# Recognizing a Strand Edge on a PfpI-Family Protease

An exposed beta strand offers backbone hydrogen bonds that almost any sequence could make. The chemical problem is to pair with that strand while also fitting the nonpolar patches and charges around it. Here the target is an intracellular protease of the PfpI family, and its partner is an 89-residue minibinder.

Target sequence: MSKKIAVLITDEFEDSEFTSPAEAFRKAGHEVITIEKQAGKTVKGHKGEASVSIDKAIDEVQPAEFDALLLPGGHSPDSLRSDSRFVTFTRDFVDSGKPVFAICHGPQAADQRRSGARPQINGREIDRH

Starting binder: GANAQIKNPETFYSLIYELAPDLLEILKDESLSKEEKKEKIKEKIEEYEEIIKKENGEIYLEFEMPSENRLDVYVYNENGDLIIFIYLE

Predicted starting complex, target first:
Amino acid sequence: MSKKIAVLITDEFEDSEFTSPAEAFRKAGHEVITIEKQAGKTVKGHKGEASVSIDKAIDEVQPAEFDALLLPGGHSPDSLRSDSRFVTFTRDFVDSGKPVFAICHGPQAADQRRSGARPQINGREIDRH
Amino acid sequence: GANAQIKNPETFYSLIYELAPDLLEILKDESLSKEEKKEKIKEKIEEYEEIIKKENGEIYLEFEMPSENRLDVYVYNENGDLIIFIYLE
């Protein structure tokens, strides 16, 4: 059954953390809907290899429209965390009882230390005990 | 990143996506105690881990249940790096 997957994404995302899961989901017949501040704009990956066109503005969507949430890593989550609309969307999505997939950027360079140690959803670390 | 070392990304992400609803079904079953949920979740995760390893090598899944309604799933590569976190409630 085809599902709708929301992706919160902006500039400096980790390229493969979006492109790999998005390609897999699309090939499985799912819709992958990219969400940022402005529909139709293009955002660029940290490595400069991926360009992603934004399908919907955050103000145009509600969590109820989607079956899952995908959060690619890199610097994108840090940037989105500064805008309360993305924080609120994510919190409401989590509270709706649908899955959230946070794709983590593993440490391959020293400057990744701050974002790669623990999963976060829009400024709130996931409590793991 | 660490995700660049996934050998068969199409099957990997498809299996990870399919795992989530299977676990949610267990998590939301009000006829089960927390301990019964943990046992069933462990079995389901081990089933998926075995399937994932066939196509993607040394990938490891762990979980925690902070409450009977909350499930956190951690996906690690062979080096012990966390590569996917799945939040289920």

No binder here has been made or assayed; structures and binding effects alike are predictions.

Initially, the binder's third strand pairs with target Val100, Ala102 and Cys104, while its first helix lies against target Pro21, Phe25 and Phe101. Each mutant is compared with the parent sequence, the best design up to that point.

## Ser14 to Val and Glu89 to Asn

This mutant far outperforms the starting binder in silico. On the first helix, Val14 keeps serine's glancing contacts with target Ala24 and Ala28 and also grazes Phe25. At the binder's tail, Asn89 removes a negative charge near target Asp95. Nonpolar fit and reduced repulsion could both help, but the pose shifts and neither swap is tested alone. Both enter the parent sequence.

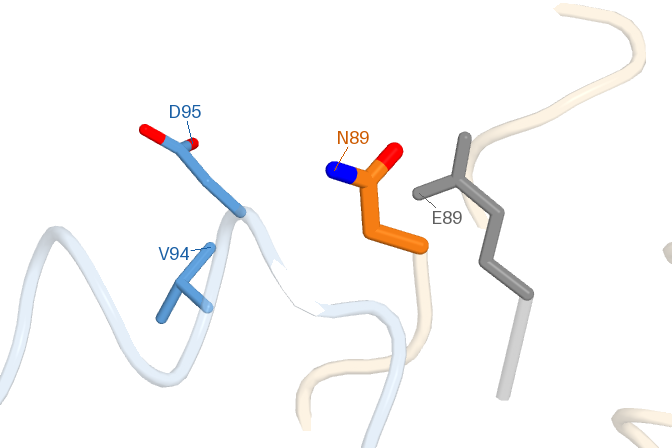
Glu89 to Asn, with the old side chain gray, the new one orange, and target Val94 and Asp95 blue. Dashes in these pictures mark polar contacts in a single prediction; the discussion ignores those that don't recur across predictions.

## Glu10 to Val

The calculation strongly disfavors this swap. Glu10, on the first helix, forms a salt bridge with target Lys27, whereas the mutant cannot be placed reliably. The lost charge may matter, as may valine's short, branched shape, which suits helices poorly.

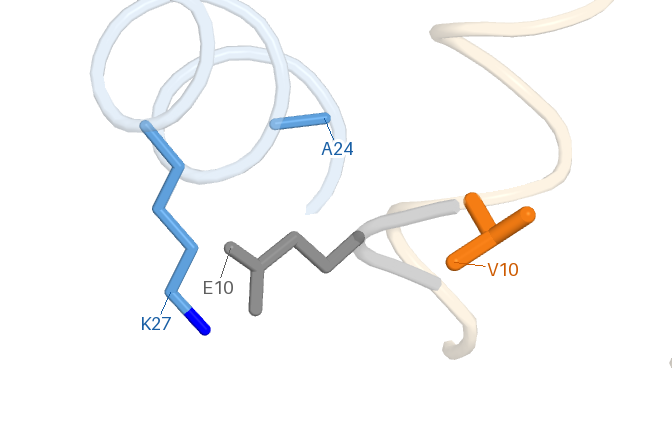
Glu10 to Val beside target Ala24 and Lys27.

## Met65 to Leu and Phe85 to Leu

The pair scores far below the parent sequence. The binder's loop residue Met65 only brushes target His129, while Phe85 hydrogen-bonds through its backbone to target Ala102. Leucine could make that bond too, so lost aromatic bulk is a possible cause, but the mutant has no dependable pose and the swaps cannot be separated.

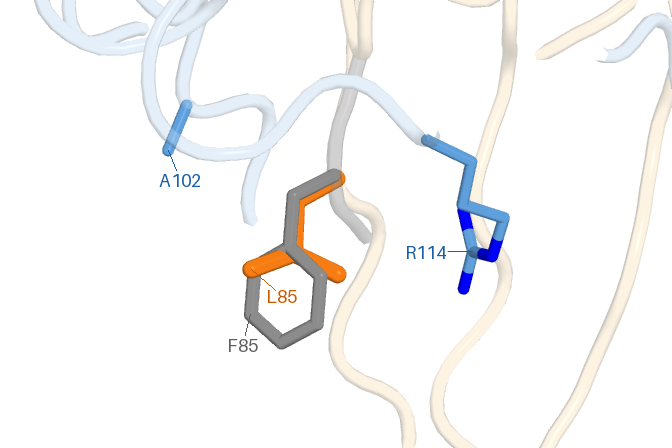
Phe85 to Leu with target Ala102 and Arg114.

## Tyr76 to Gln

The modelled interaction gets much weaker. Tyr76, on the second strand, lightly touches target Arg113; with glutamine, the binding geometry becomes uncertain. So small a contact hardly explains the loss.

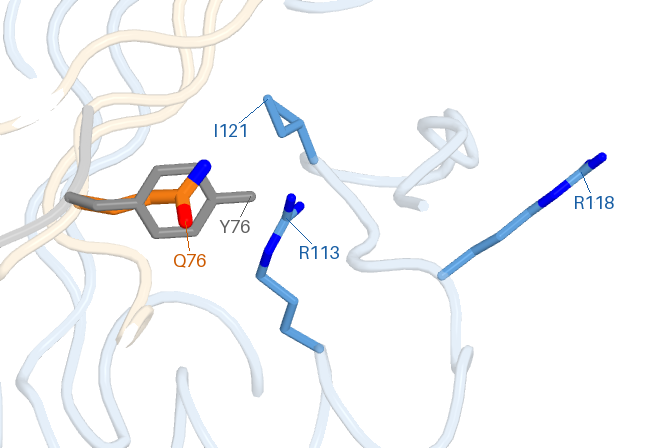
Tyr76 to Gln near target Arg113, Arg118 and Ile121.

## Tyr76 to Phe

This swap is also predicted to impair binding severely. Phenylalanine keeps the ring and drops only the hydroxyl, yet again no reliable complex emerges. The hydroxyl may matter in this parent sequence, though the faint contact with target Arg113 does not show how.

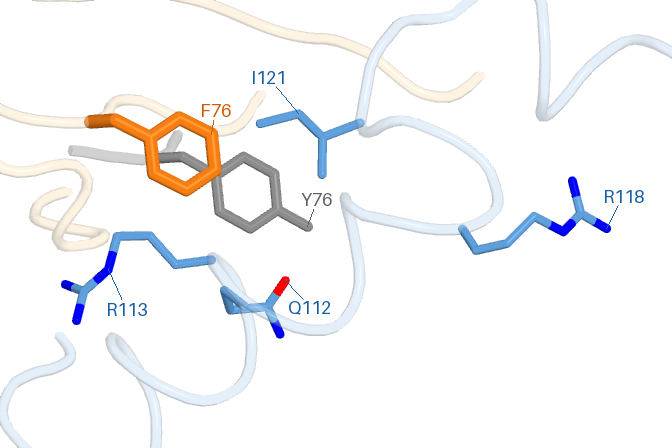
Tyr76 to Phe amid target Gln112, Arg113, Arg118 and Ile121.

## Gly1 to Trp and Tyr13 to Met

In silico, the mutant underperforms by a wide margin. At the binder's tip, Trp1 rests against target Ser16, Glu17, Ser20 and Ile103, where glycine makes little contact. On the first helix, Met13 keeps tyrosine's contacts with target Pro21, Ala24 and Phe25 but loses Ser20. The pose shifts, and either the added bulk or the missing ring could be responsible.

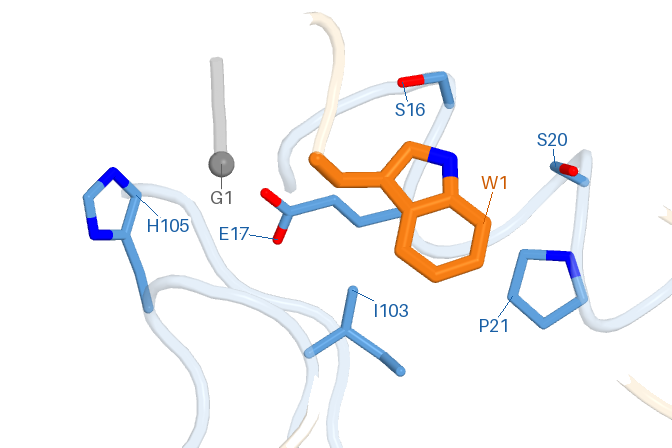
Gly1 to Trp with target Ser16, Glu17, Ser20 and Ile103.

## Pro21 to Glu

The calculation favors this swap. The binder's Pro21 has no lasting target contact, whereas Glu21 forms a salt bridge with target Lys3. Binder Leu24 also gains packing against target Lys98 and Pro99. The charge pair probably helps, and removing proline may regularize the first helix. Glu21 joins the parent sequence.

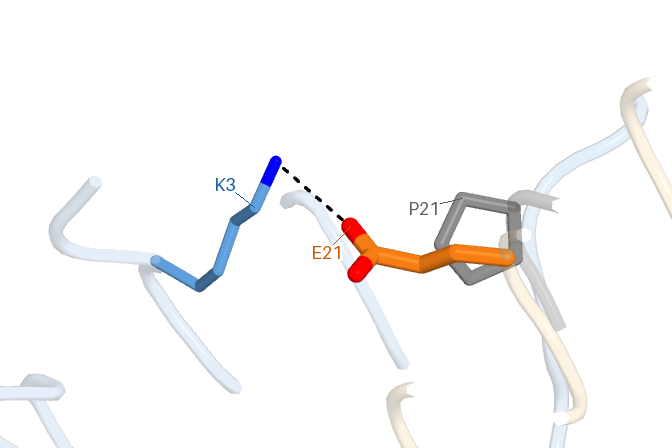
Pro21 to Glu opposite target Lys3.

## Leu82 to Lys

Predicted binding stays about the same. This loop position exchanges packing against target Cys104 for a salt bridge with target Asp111, and the pose shifts. The new pair may only repay the lost packing and the cost of shedding water, and Leu82 is retained.

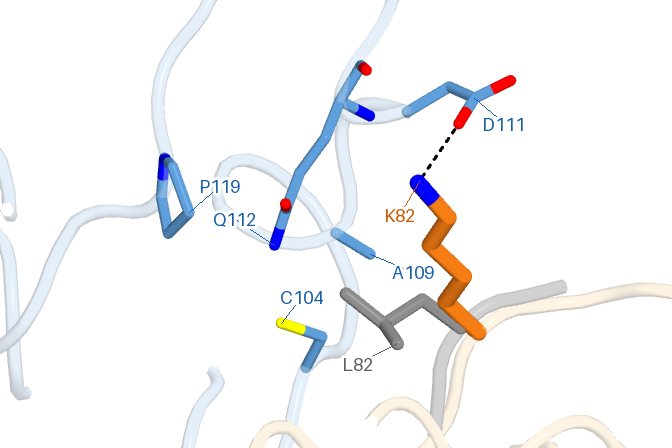
Leu82 to Lys near target Cys104 and Asp111.

## Asn3 to Gln and Tyr87 to Glu

The mutant scores level with the parent sequence. Where the binder's loop residue Asn3 only skims the surface, Gln3 contacts target Glu17 and Ile103 and hydrogen-bonds to the backbone of Cys104. On the third strand, Glu87 loses target Ile126 but keeps Val94 and the backbone bond to Val100. Gain and loss may cancel; neither swap is kept.

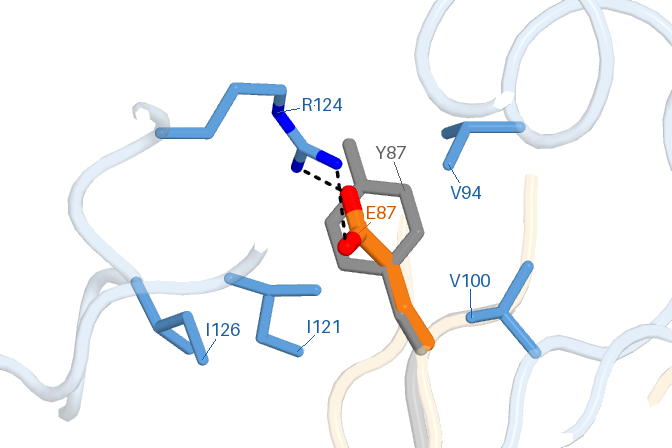
Tyr87 to Glu with target Val94, Val100 and Ile126.

## Asp81 to Asn and Tyr87 to His

The calculation shows no clear preference. In a binder loop, Asn81 lies against target Pro107, where aspartate grazes Gly106. His87 trades target Ile126 for Ile121 while preserving the Val94 contact and Val100 backbone bond, which may be what this position chiefly supplies. The parent sequence stands.

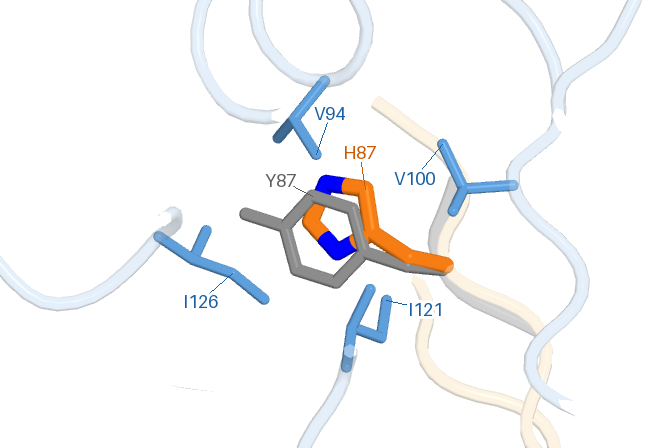
Tyr87 to His among target Val94, Val100, Ile121 and Ile126.

## Glu10 to Gln and Tyr76 to Phe

The modelled interaction is essentially unchanged. Gln10 gives up the salt bridge but still lies against target Lys27, and it hydrogen-bonds to the backbone of target Ala24. Phe76 loses tyrosine's packing against target Arg113. That swap's earlier penalty thus appears to depend on context, perhaps on the binder's Glu21 or Gln10. Neither swap is carried forward.

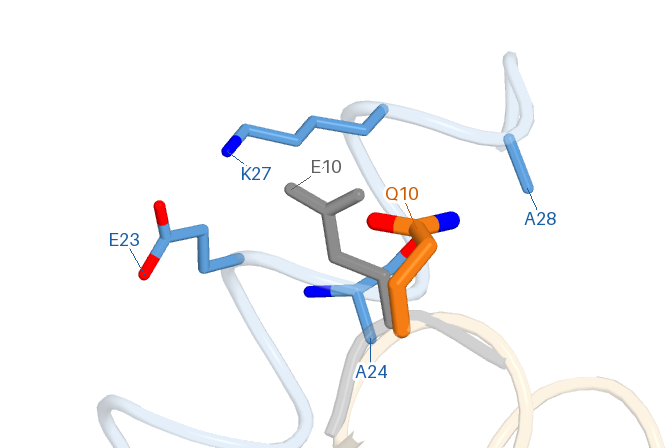
Glu10 to Gln beside target Glu23, Ala24, Lys27 and Ala28.

## Tyr13 to Ile and Ile86 to Leu

Together these swaps are heavily disfavored by the calculation. Ile13 reaches target Phe101 but loses Ser20 and Ala24. On the third strand, Leu86 preserves its contact with target Phe101, although binder Ala20 loses its own. Poorer helix packing is plausible, but either swap could contribute.

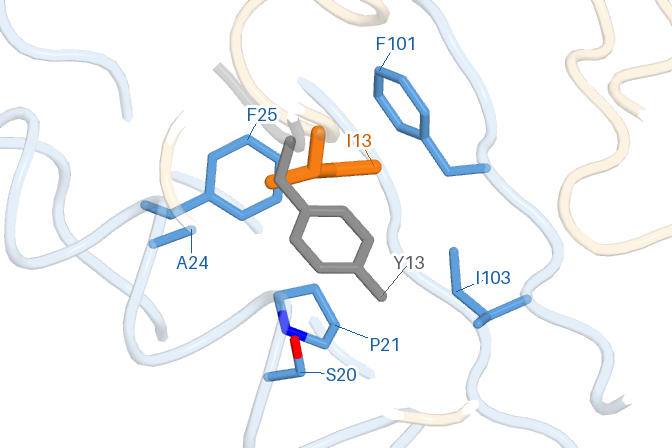
Tyr13 to Ile with target Ser20, Pro21, Ala24, Phe25 and Phe101.

## Tyr13 to Val

This single swap scores far below the parent sequence. Valine still meets target Pro21, Ala24 and Phe25, but loses Ser20 as the pose shifts. Methionine and isoleucine lose that contact too, suggesting that tyrosine's long, flat side chain spans the target helix as these replacements cannot.

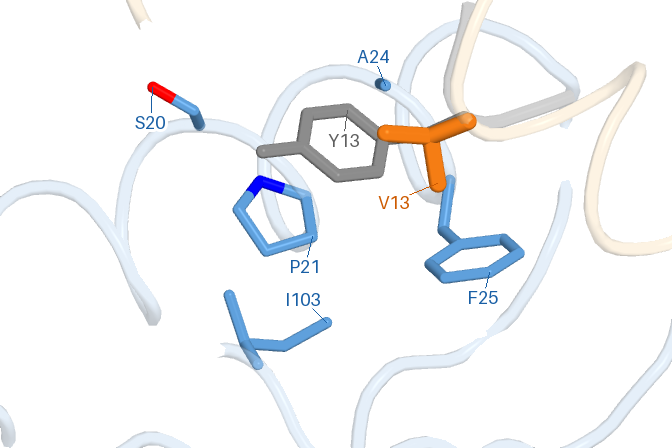
Tyr13 to Val facing target Ser20, Pro21, Ala24 and Phe25.

## Pro9 to Asp

Little changes in predicted binding. Early in the first helix, Asp9 turns proline's light touch on target Ser20 into a hydrogen bond, and the pose shifts. Competition from water may leave that bond little net value. Pro9 stays.

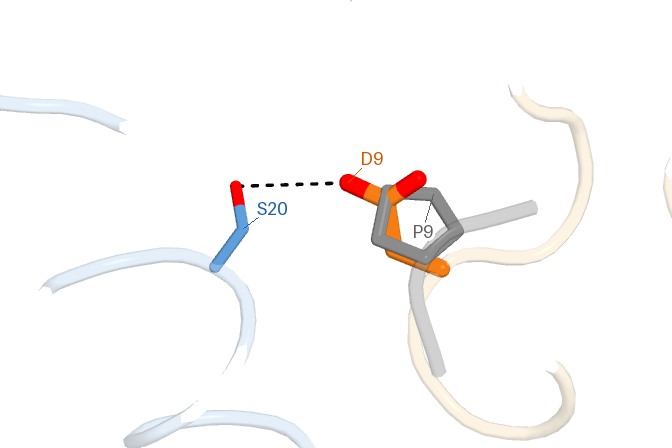
Pro9 to Asp next to target Ser20.

## Ile83 to Leu and Ile84 to Val

The mutant roughly matches the parent sequence in silico and is not adopted. On the third strand, Leu83 retains the backbone bond to target Cys104, and Val84 still contacts target Ile103. Similar aliphatic side chains appear to serve equally here.

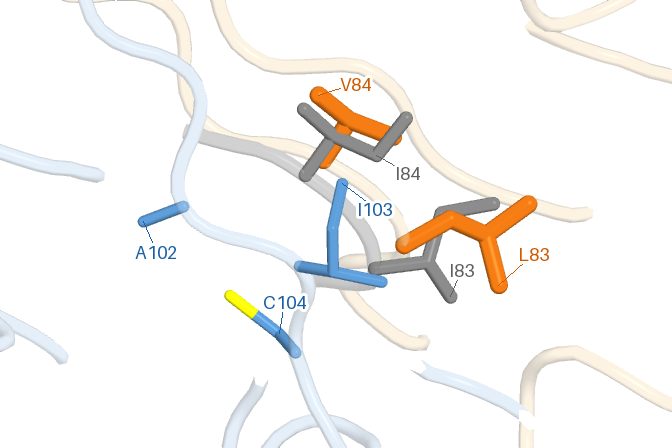
Ile83 to Leu and Ile84 to Val alongside target Ala102, Ile103 and Cys104.

## Glu10 to Lys and Leu82 to His

These swaps are neither favored nor disfavored by the calculation. Lys10 forfeits the salt bridge yet packs against target Ala24 and Lys27, while His82 moves from target Cys104 to Pro119 in a shifted pose. Tolerance of a reversed charge, at least in this pairing, suggests that valine's penalty at position 10 reflects shape or polarity more than charge. Neither swap is retained.

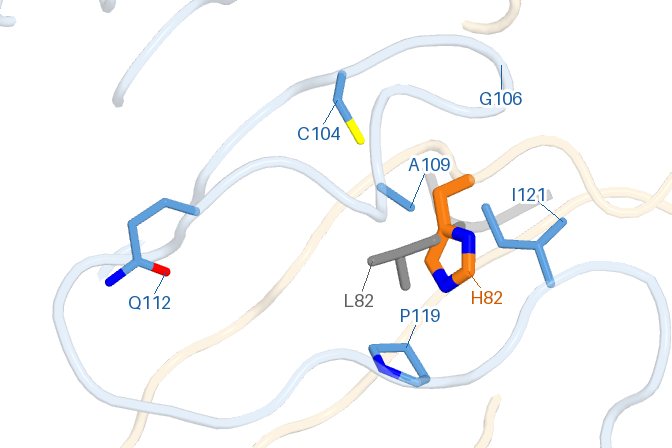
Leu82 to His near target Cys104 and Pro119.

## What the target asks of a binder

The best design combines Ser14 to Val, Pro21 to Glu and Glu89 to Asn. It far outperforms the starting binder in silico, and its interface is modelled with confidence.

Final binder: GANAQIKNPETFYVLIYELAEDLLEILKDESLSKEEKKEKIKEKIEEYEEIIKKENGEIYLEFEMPSENRLDVYVYNENGDLIIFIYLN

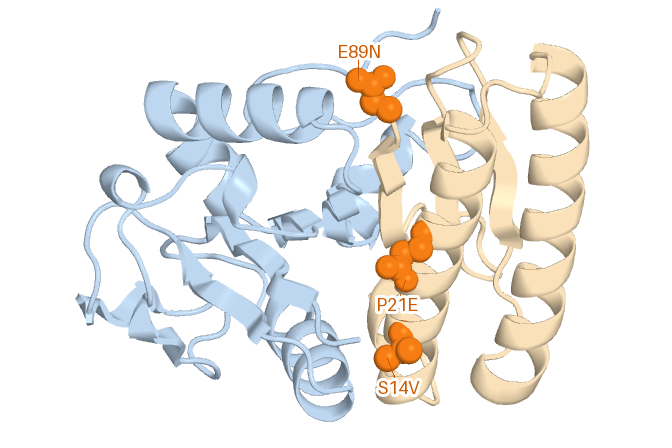
The final complex, with the target pale blue, the binder pale orange, and the changed side chains Val14, Glu21 and Asn89 as orange spheres.

The predictions favor a binder strand whose positions 83, 85 and 87 pair with the target backbone, with aliphatic side chains at 84, 86 and 88 covering target Ile103, Phe101 and Pro99. On the helix they favor tyrosine at 13, next to the untested packing of binder Ile16, Tyr17 and Ala20. Around this core they prefer glutamate at 21 facing target Lys3, a long polar side chain at 10, and valine at 14 combined with neutral asparagine at 89.

The swaps to avoid, as modelled, are aliphatic replacements of binder Tyr13 and valine at 10. Tyr76 is the safer choice despite its dependence on context, as are Met65 and Phe85, whose joint replacement is costly. Binder positions 9, 82 and 87 accept some variation, but an added hydrogen bond or salt bridge does not by itself ensure stronger predicted binding.